The target is an HTH cro/C1-type domain-containing protein from Gemella.

Target sequence: MAPRNKHAKLQKRITDVCKANINFAILMGMSNVTLVKKLKDDGIWTTEEINKACKILQIPISEIPSYFF

Starting nanobody, numbered sequentially along the chain: QVQLQESGGGLVQAGGSLRLSCAASGRTSRVNVMGWFRQAPGKEREFVAAILAFTDRTKYVDSVKGRFTISRDNSKNTVYLEMNSLKPEDTAVYYCGASRGVELDKTDTSDYAYWGQGTQVTVSS

Nothing here was measured: all structures and outcomes are computed predictions.

Can I order A53V, in CDR2, without worrying about losing binding? No, binding is predicted to drop. Alanine and valine both only graze the target's Leu27, but with valine the neighbouring binder residue Phe54 stops packing against Leu27. The branched side chain may nudge its neighbour out of place. The starting design remains the current lead.

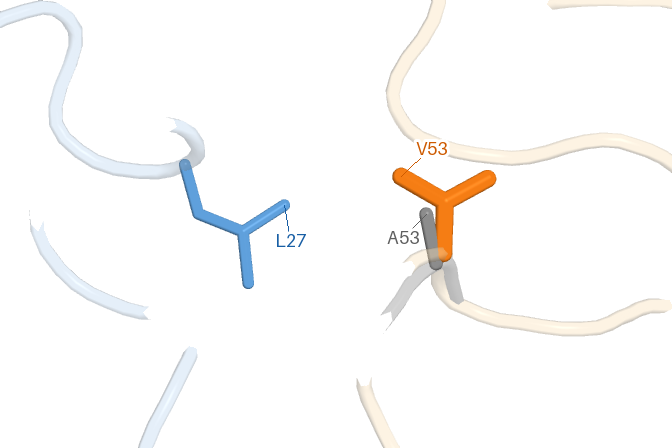
A53V beside target Leu27, with the old side chain in gray, the new one in orange and the target in blue. Dashes in these pictures mark polar contacts in a single prediction; the description keeps to bonds found in a majority of the models.

Does the R57Y variant, in CDR2, weaken or strengthen the association with the target? It is predicted to strengthen it. Arg57 hydrogen-bonds to the backbone of target Lys55 and Ile56, and both hydrogen-bonds to and rests against target Gln58. Tyr57 instead hydrogen-bonds to target Arg13 and the backbone of target Leu57, while packing against the target's Val17, Leu57 and Gln58. Tyrosine probably suits this spot because it covers nonpolar surface and still offers hydrogen bonds. R57Y is carried forward.

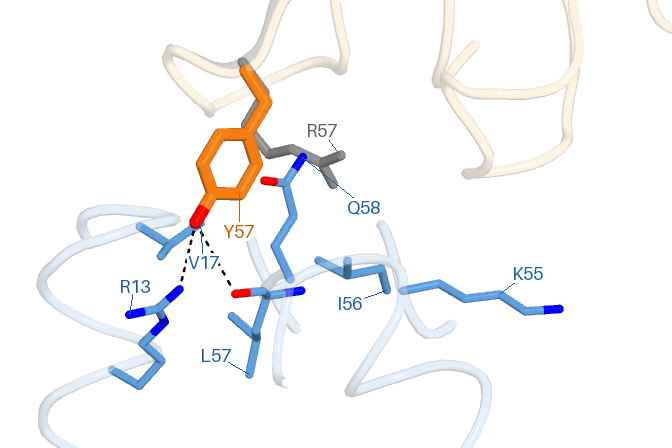
R57Y among target Arg13, Val17, Lys55, Ile56, Leu57 and Gln58.

Would N32F in CDR1, together with E103D in CDR3, be considered affinity-maturing? Yes, predicted affinity improves. Asn32 touches only target Leu27, whereas Phe32 spans target Ile26 and Leu27, natural partners for an aromatic ring. Asp103 keeps the packing and salt bridge that Glu103 makes with target Lys55, and binder Leu52 loses its contact with Leu27. The wider nonpolar contact is a plausible cause, but neither change is tested alone. Both join the current lead.

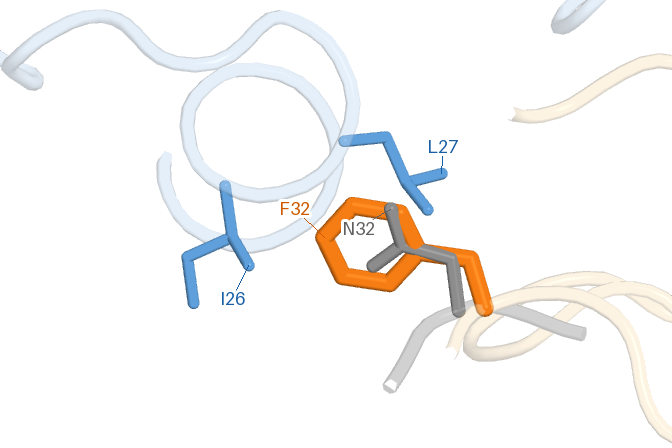
N32F beside target Ile26 and Leu27.

Would you keep the D103Q variant or drop it? Drop it; modelled binding suffers badly. Gln103 still lies against target Lys55, but a neutral amide cannot form the salt bridge that Asp103 makes. Binder Leu52 also comes away from target Ile56. The negative charge appears to be much of this position's value.

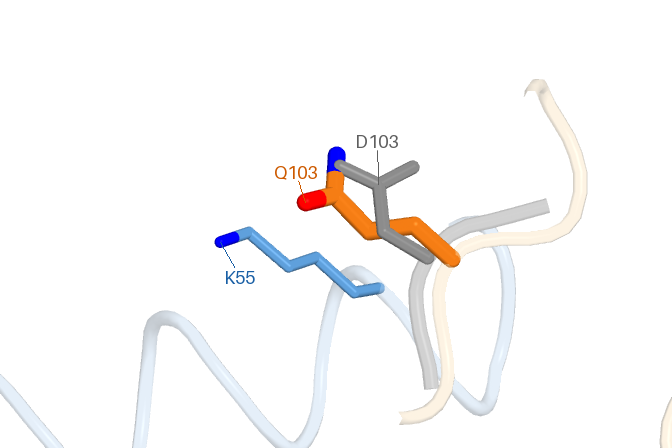
D103Q beside target Lys55.

Can I order L52V in CDR2 with V102L in CDR3 and count on retaining binding? No, binding is expected to fall steeply. In the current lead, binder Leu52 touches target Ile56, and binder Val102 nestles against the target's Leu27, Lys52 and Ile56. The variant cannot be placed reliably on the target. Both changes preserve nonpolar character, which suggests that shape matters around Ile56, though either could be responsible. Neither is kept.

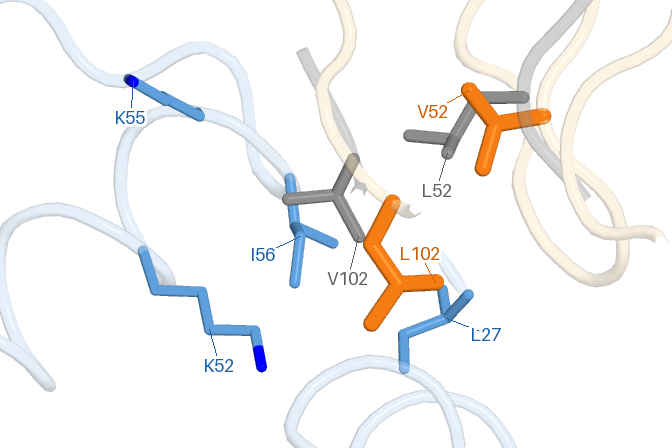
L52V and V102L with target Leu27, Lys52, Lys55 and Ile56.

Does combining D56Q in CDR2 with V102N weaken or strengthen the association? It weakens it greatly in the prediction. Asp56 forms a salt bridge with target Lys19, while Gln56 has only a backbone-to-backbone hydrogen bond with target Val17. Asn102 still touches target Ile56, but trades valine's packing against target Leu27 and Lys52 for a hydrogen bond to the Leu27 backbone. The salt bridge from binder Asp103 to target Lys55 also disappears. The new hydrogen bonds seem poor compensation, although the blame cannot be divided between the changes. The current lead stands.

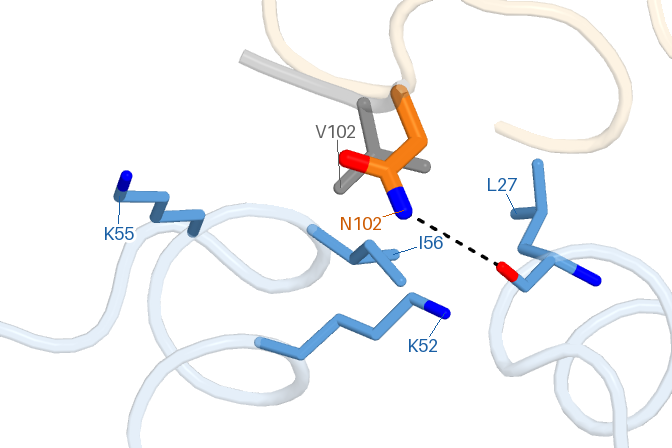
V102N with target Leu27, Lys52, Lys55 and Ile56.

Would F54Y, in CDR2, count as an affinity-maturing change? No, predicted affinity stays about flat. Both rings lie against the target's Asn23, Ile26 and Leu27, and the added hydroxyl gains no hydrogen bond to the target. The shared ring probably does the work, and Phe54 stays.

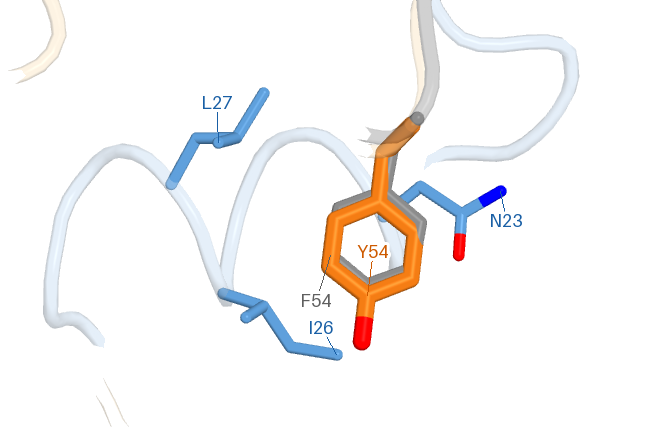
F54Y against target Asn23, Ile26 and Leu27.

Would you keep or drop F54R? Drop it; predicted binding is far poorer. Phenylalanine covers target Asn23, Ile26 and Leu27, but with arginine no dependable arrangement of the complex emerges. A flexible, charged side chain is presumably a poor substitute for a ring on this largely nonpolar stretch of helix.

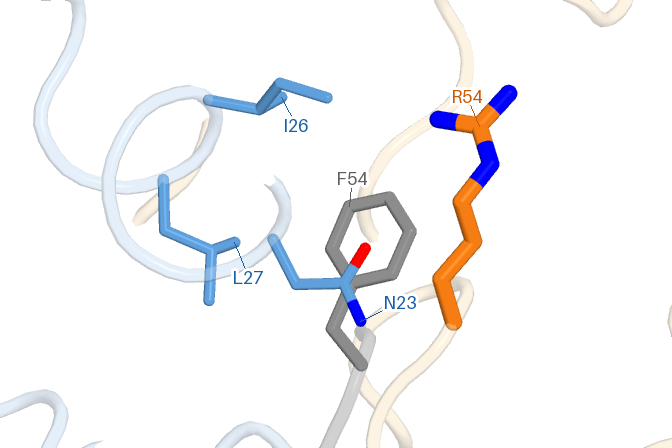
F54R with target Asn23, Ile26 and Leu27.

Can I order F54G without putting binding at risk? No, a large loss is predicted. Glycine removes the whole side chain that meets target Asn23, Ile26 and Leu27, and the binder's placement becomes uncertain. Since glycine adds neither charge nor bulk, losing the ring may be damaging in itself, perhaps compounded by a looser loop. Phe54 is retained.

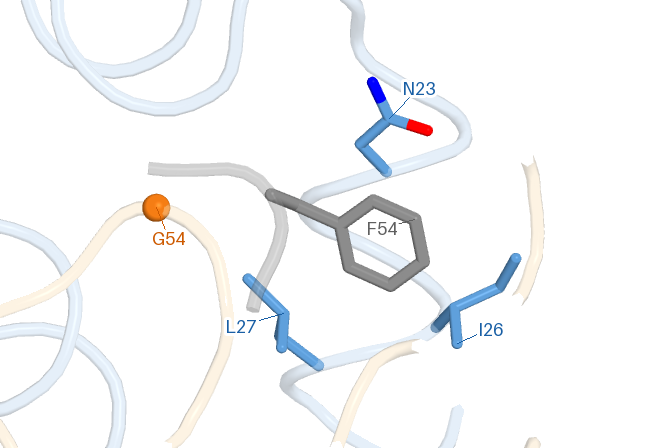
F54G with target Asn23, Ile26 and Leu27.

Does V102F weaken or strengthen the binder's hold on the target? It weakens the modelled association sharply. Phe102 reaches the same target residues as valine, namely Leu27, Lys52 and Ile56. However, binder Leu52 no longer packs against Ile56, nor binder Asp103 against target Lys55. The larger ring may prop the surrounding interface apart, so Val102 stays.

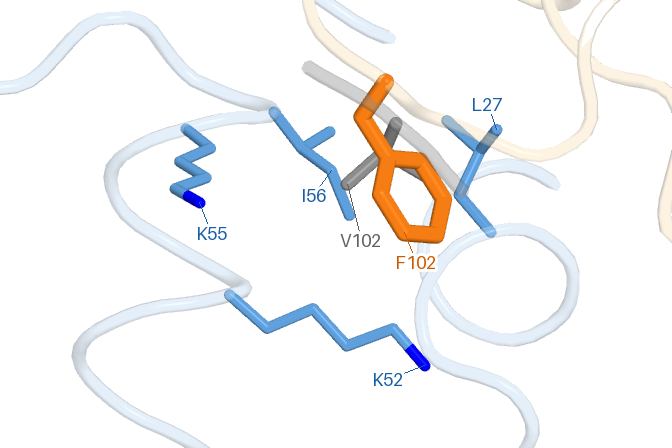
V102F among target Leu27, Lys52, Lys55 and Ile56.

Would F54S mature the binder's affinity? No, it severely erodes predicted affinity and is set aside. With serine in place of the ring that covers target Asn23, Ile26 and Leu27, the complex has no trustworthy geometry. Tyrosine is tolerated here while arginine, glycine and serine are not, which points to a need for a broad, aromatic packing surface.

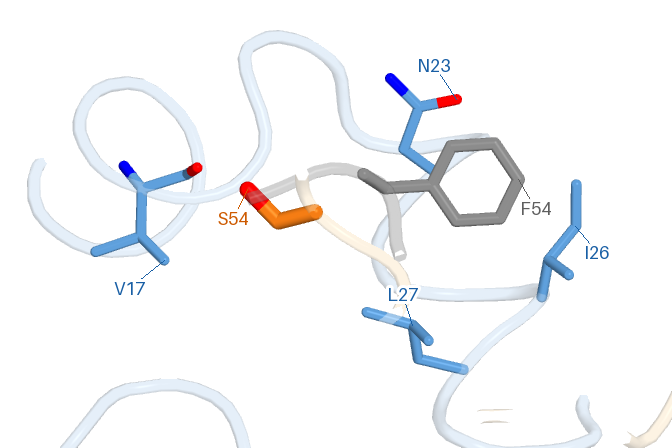
F54S laid onto the earlier design's pose, with target Val17, Asn23, Ile26 and Leu27.

Is D103Y a variant to keep or to drop? Drop it; computed binding suffers heavily. Tyr103 preserves the packing against target Lys55 but loses the salt bridge. Binder Asp105 pairs with Lys55 instead, without rescuing the variant. Taken with D103Q, this suggests that the acid is most useful at position 103 itself.

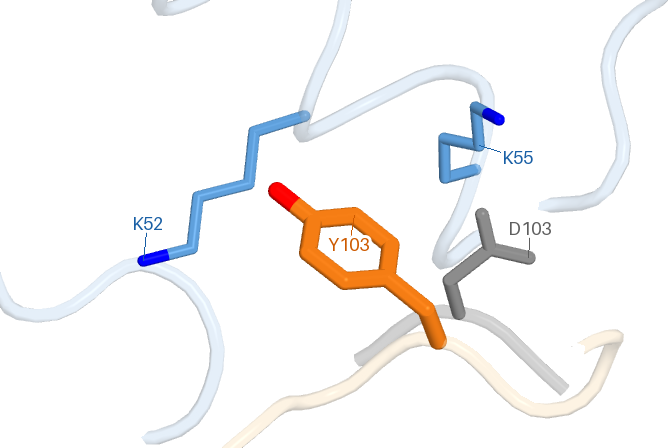
D103Y beside target Lys52 and Lys55.

Can I order T55V, in CDR2, without fear of losing binding? No, binding is predicted to drop a long way. Thr55 rests on target Val17, and Val55 touches both that residue and target Cys18. Elsewhere, though, binder Asp56 loses its salt bridge with target Lys19, and binder Leu52 loses contact with target Ile56. Swapping a hydroxyl for a methyl may shift the loop at a cost that outweighs the added contact. Thr55 stays.

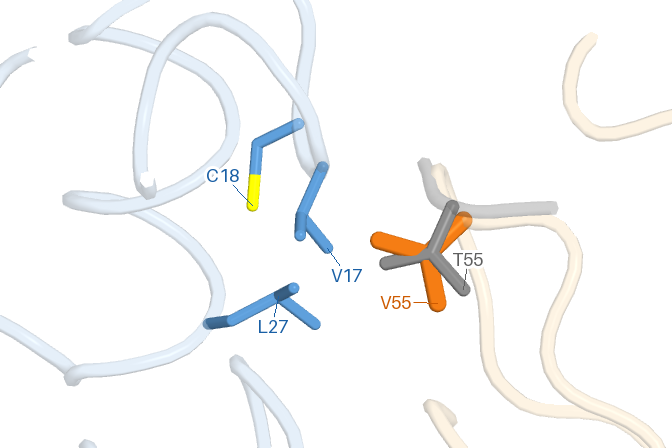
T55V with target Val17, Cys18 and Leu27.

Does the F32W variant weaken or strengthen the association? It is predicted to weaken it greatly. Tryptophan meets target Ile26 and Leu27 just as phenylalanine does, so the contacts do not explain the loss. The bulkier double ring may be harder to accommodate. The current lead keeps Phe32.

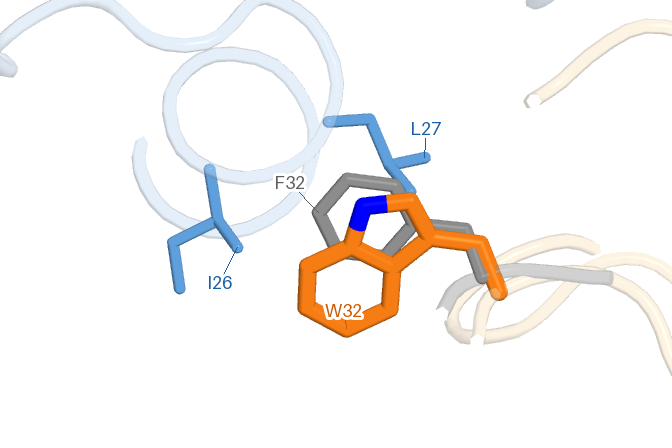
F32W beside target Ile26 and Leu27.

Would V33I, in CDR1, be considered an affinity-maturing change? Yes, modelled affinity rises. Neither valine nor isoleucine makes a lasting contact with the target, so no direct interaction accounts for the gain. One possibility is that the extra carbon improves packing within the nanobody and steadies its binding loops. V33I is carried forward.

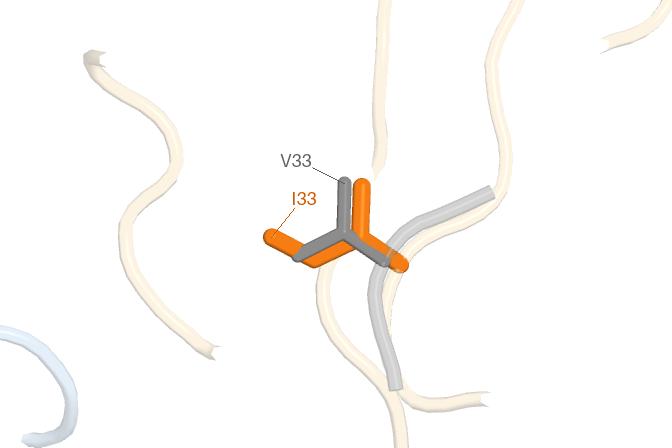
V33I in the binder, with no target residue near enough to be drawn.

Would you keep the V102D variant or drop it? Drop it; binding is expected to suffer greatly. Of valine's target partners, Leu27, Lys52 and Ile56, aspartate retains only Ile56, and it forms no salt bridge despite the nearby lysines. Placing an unpaired charge against nonpolar surface is probably costly.

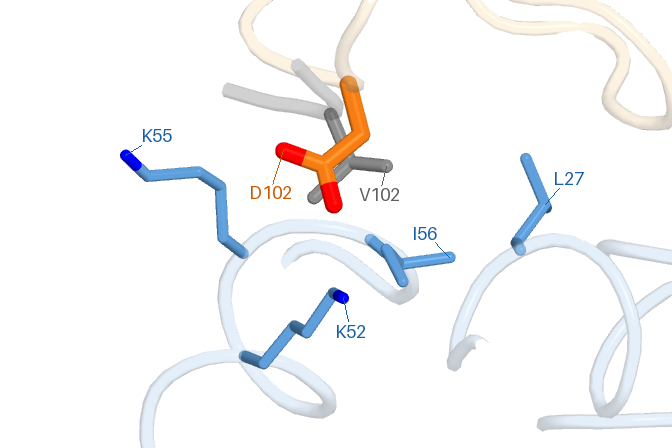
V102D among target Leu27, Lys52, Lys55 and Ile56.

Can I order L52F together with T55V without worrying about binding? No, the prediction is a steep decline. Binder Leu52 and Thr55 sit against target Ile56 and Val17 respectively, whereas the variant has no reliable docking from which to read contacts. T55V is already damaging alone in an earlier lead, so this says little about phenylalanine at position 52. Neither change is adopted.

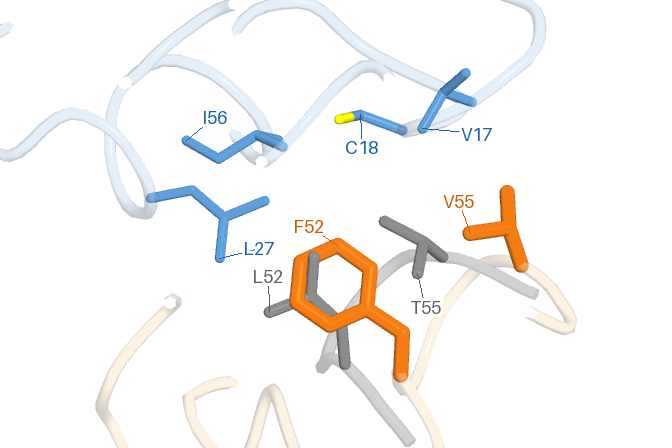
L52F and T55V with target Val17, Cys18, Leu27 and Ile56.

Does F32M weaken or strengthen the association? It does neither appreciably in the prediction. Methionine covers target Ile26 and Leu27 as phenylalanine does, and binder Leu52 gains a contact with Leu27. Position 32 seems to call for a nonpolar side chain of suitable size, with or without a ring. Phe32 remains.

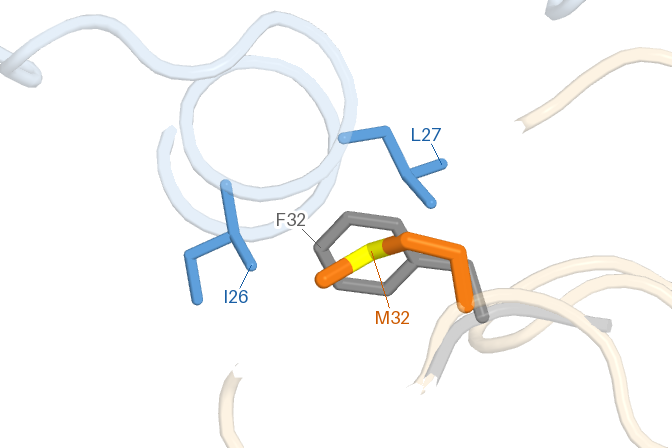
F32M beside target Ile26 and Leu27.

Would A53I qualify as affinity-maturing? No, computed affinity is about level, and Ala53 stays. Isoleucine, like alanine, only brushes target Leu27. Unlike A53V, this change leaves the packing of binder Phe54 intact, so branching alone cannot explain the valine result. The two changes are made in different leads, and their own contacts do not account for the difference.

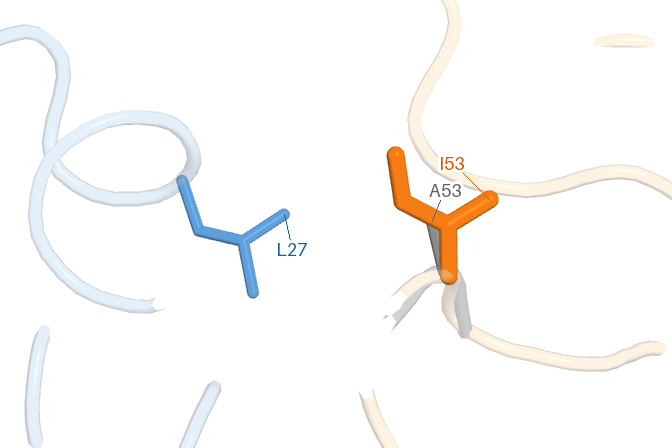
A53I beside target Leu27.

The best design overall carries N32F, V33I, R57Y and E103D. Its interface is modelled with confidence, and it is predicted to bind far better than the starting nanobody.

Final sequence: QVQLQESGGGLVQAGGSLRLSCAASGRTSRVFIMGWFRQAPGKEREFVAAILAFTDYTKYVDSVKGRFTISRDNSKNTVYLEMNSLKPEDTAVYYCGASRGVDLDKTDTSDYAYWGQGTQVTVSS

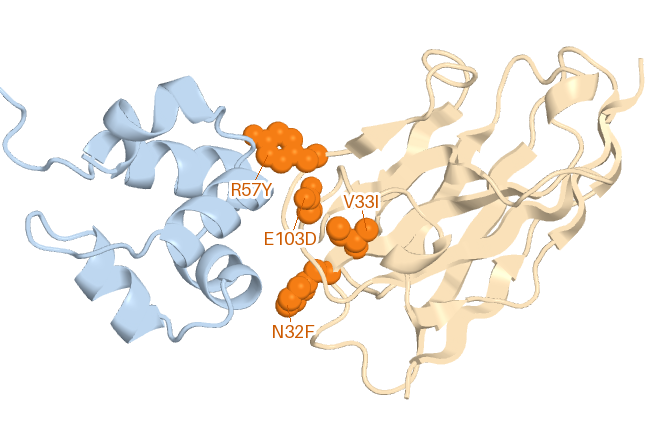
The whole final complex, with the target in pale blue, the binder in pale orange and the side chains that differ from the start as orange spheres.

The predictions favor a binder that closely covers the nonpolar surface of this target's helices. Target Ile26 and Leu27 are best met by an aromatic ring at binder position 54, phenylalanine or tyrosine, and by phenylalanine or methionine at 32. Around target Ile56, they favor the binder's Leu52 and compact Val102. Binder Tyr57 combines packing with hydrogen bonds to target Arg13 and Leu57, Thr55 rests on target Val17, and an acid at 103 pairs with target Lys55. Away from direct contact, isoleucine is preferred to valine at binder position 33, while enlarging Ala53 brings no gain.

In the binder, the predictions argue against tiny or charged replacements for the ring at 54, tryptophan at 32, valine at 55, a bulky ring or an acid at 102, and neutral residues at 103. They favor side chains that fit their own patch of the target while leaving their neighbours' packing and the salt bridge to target Lys55 in place.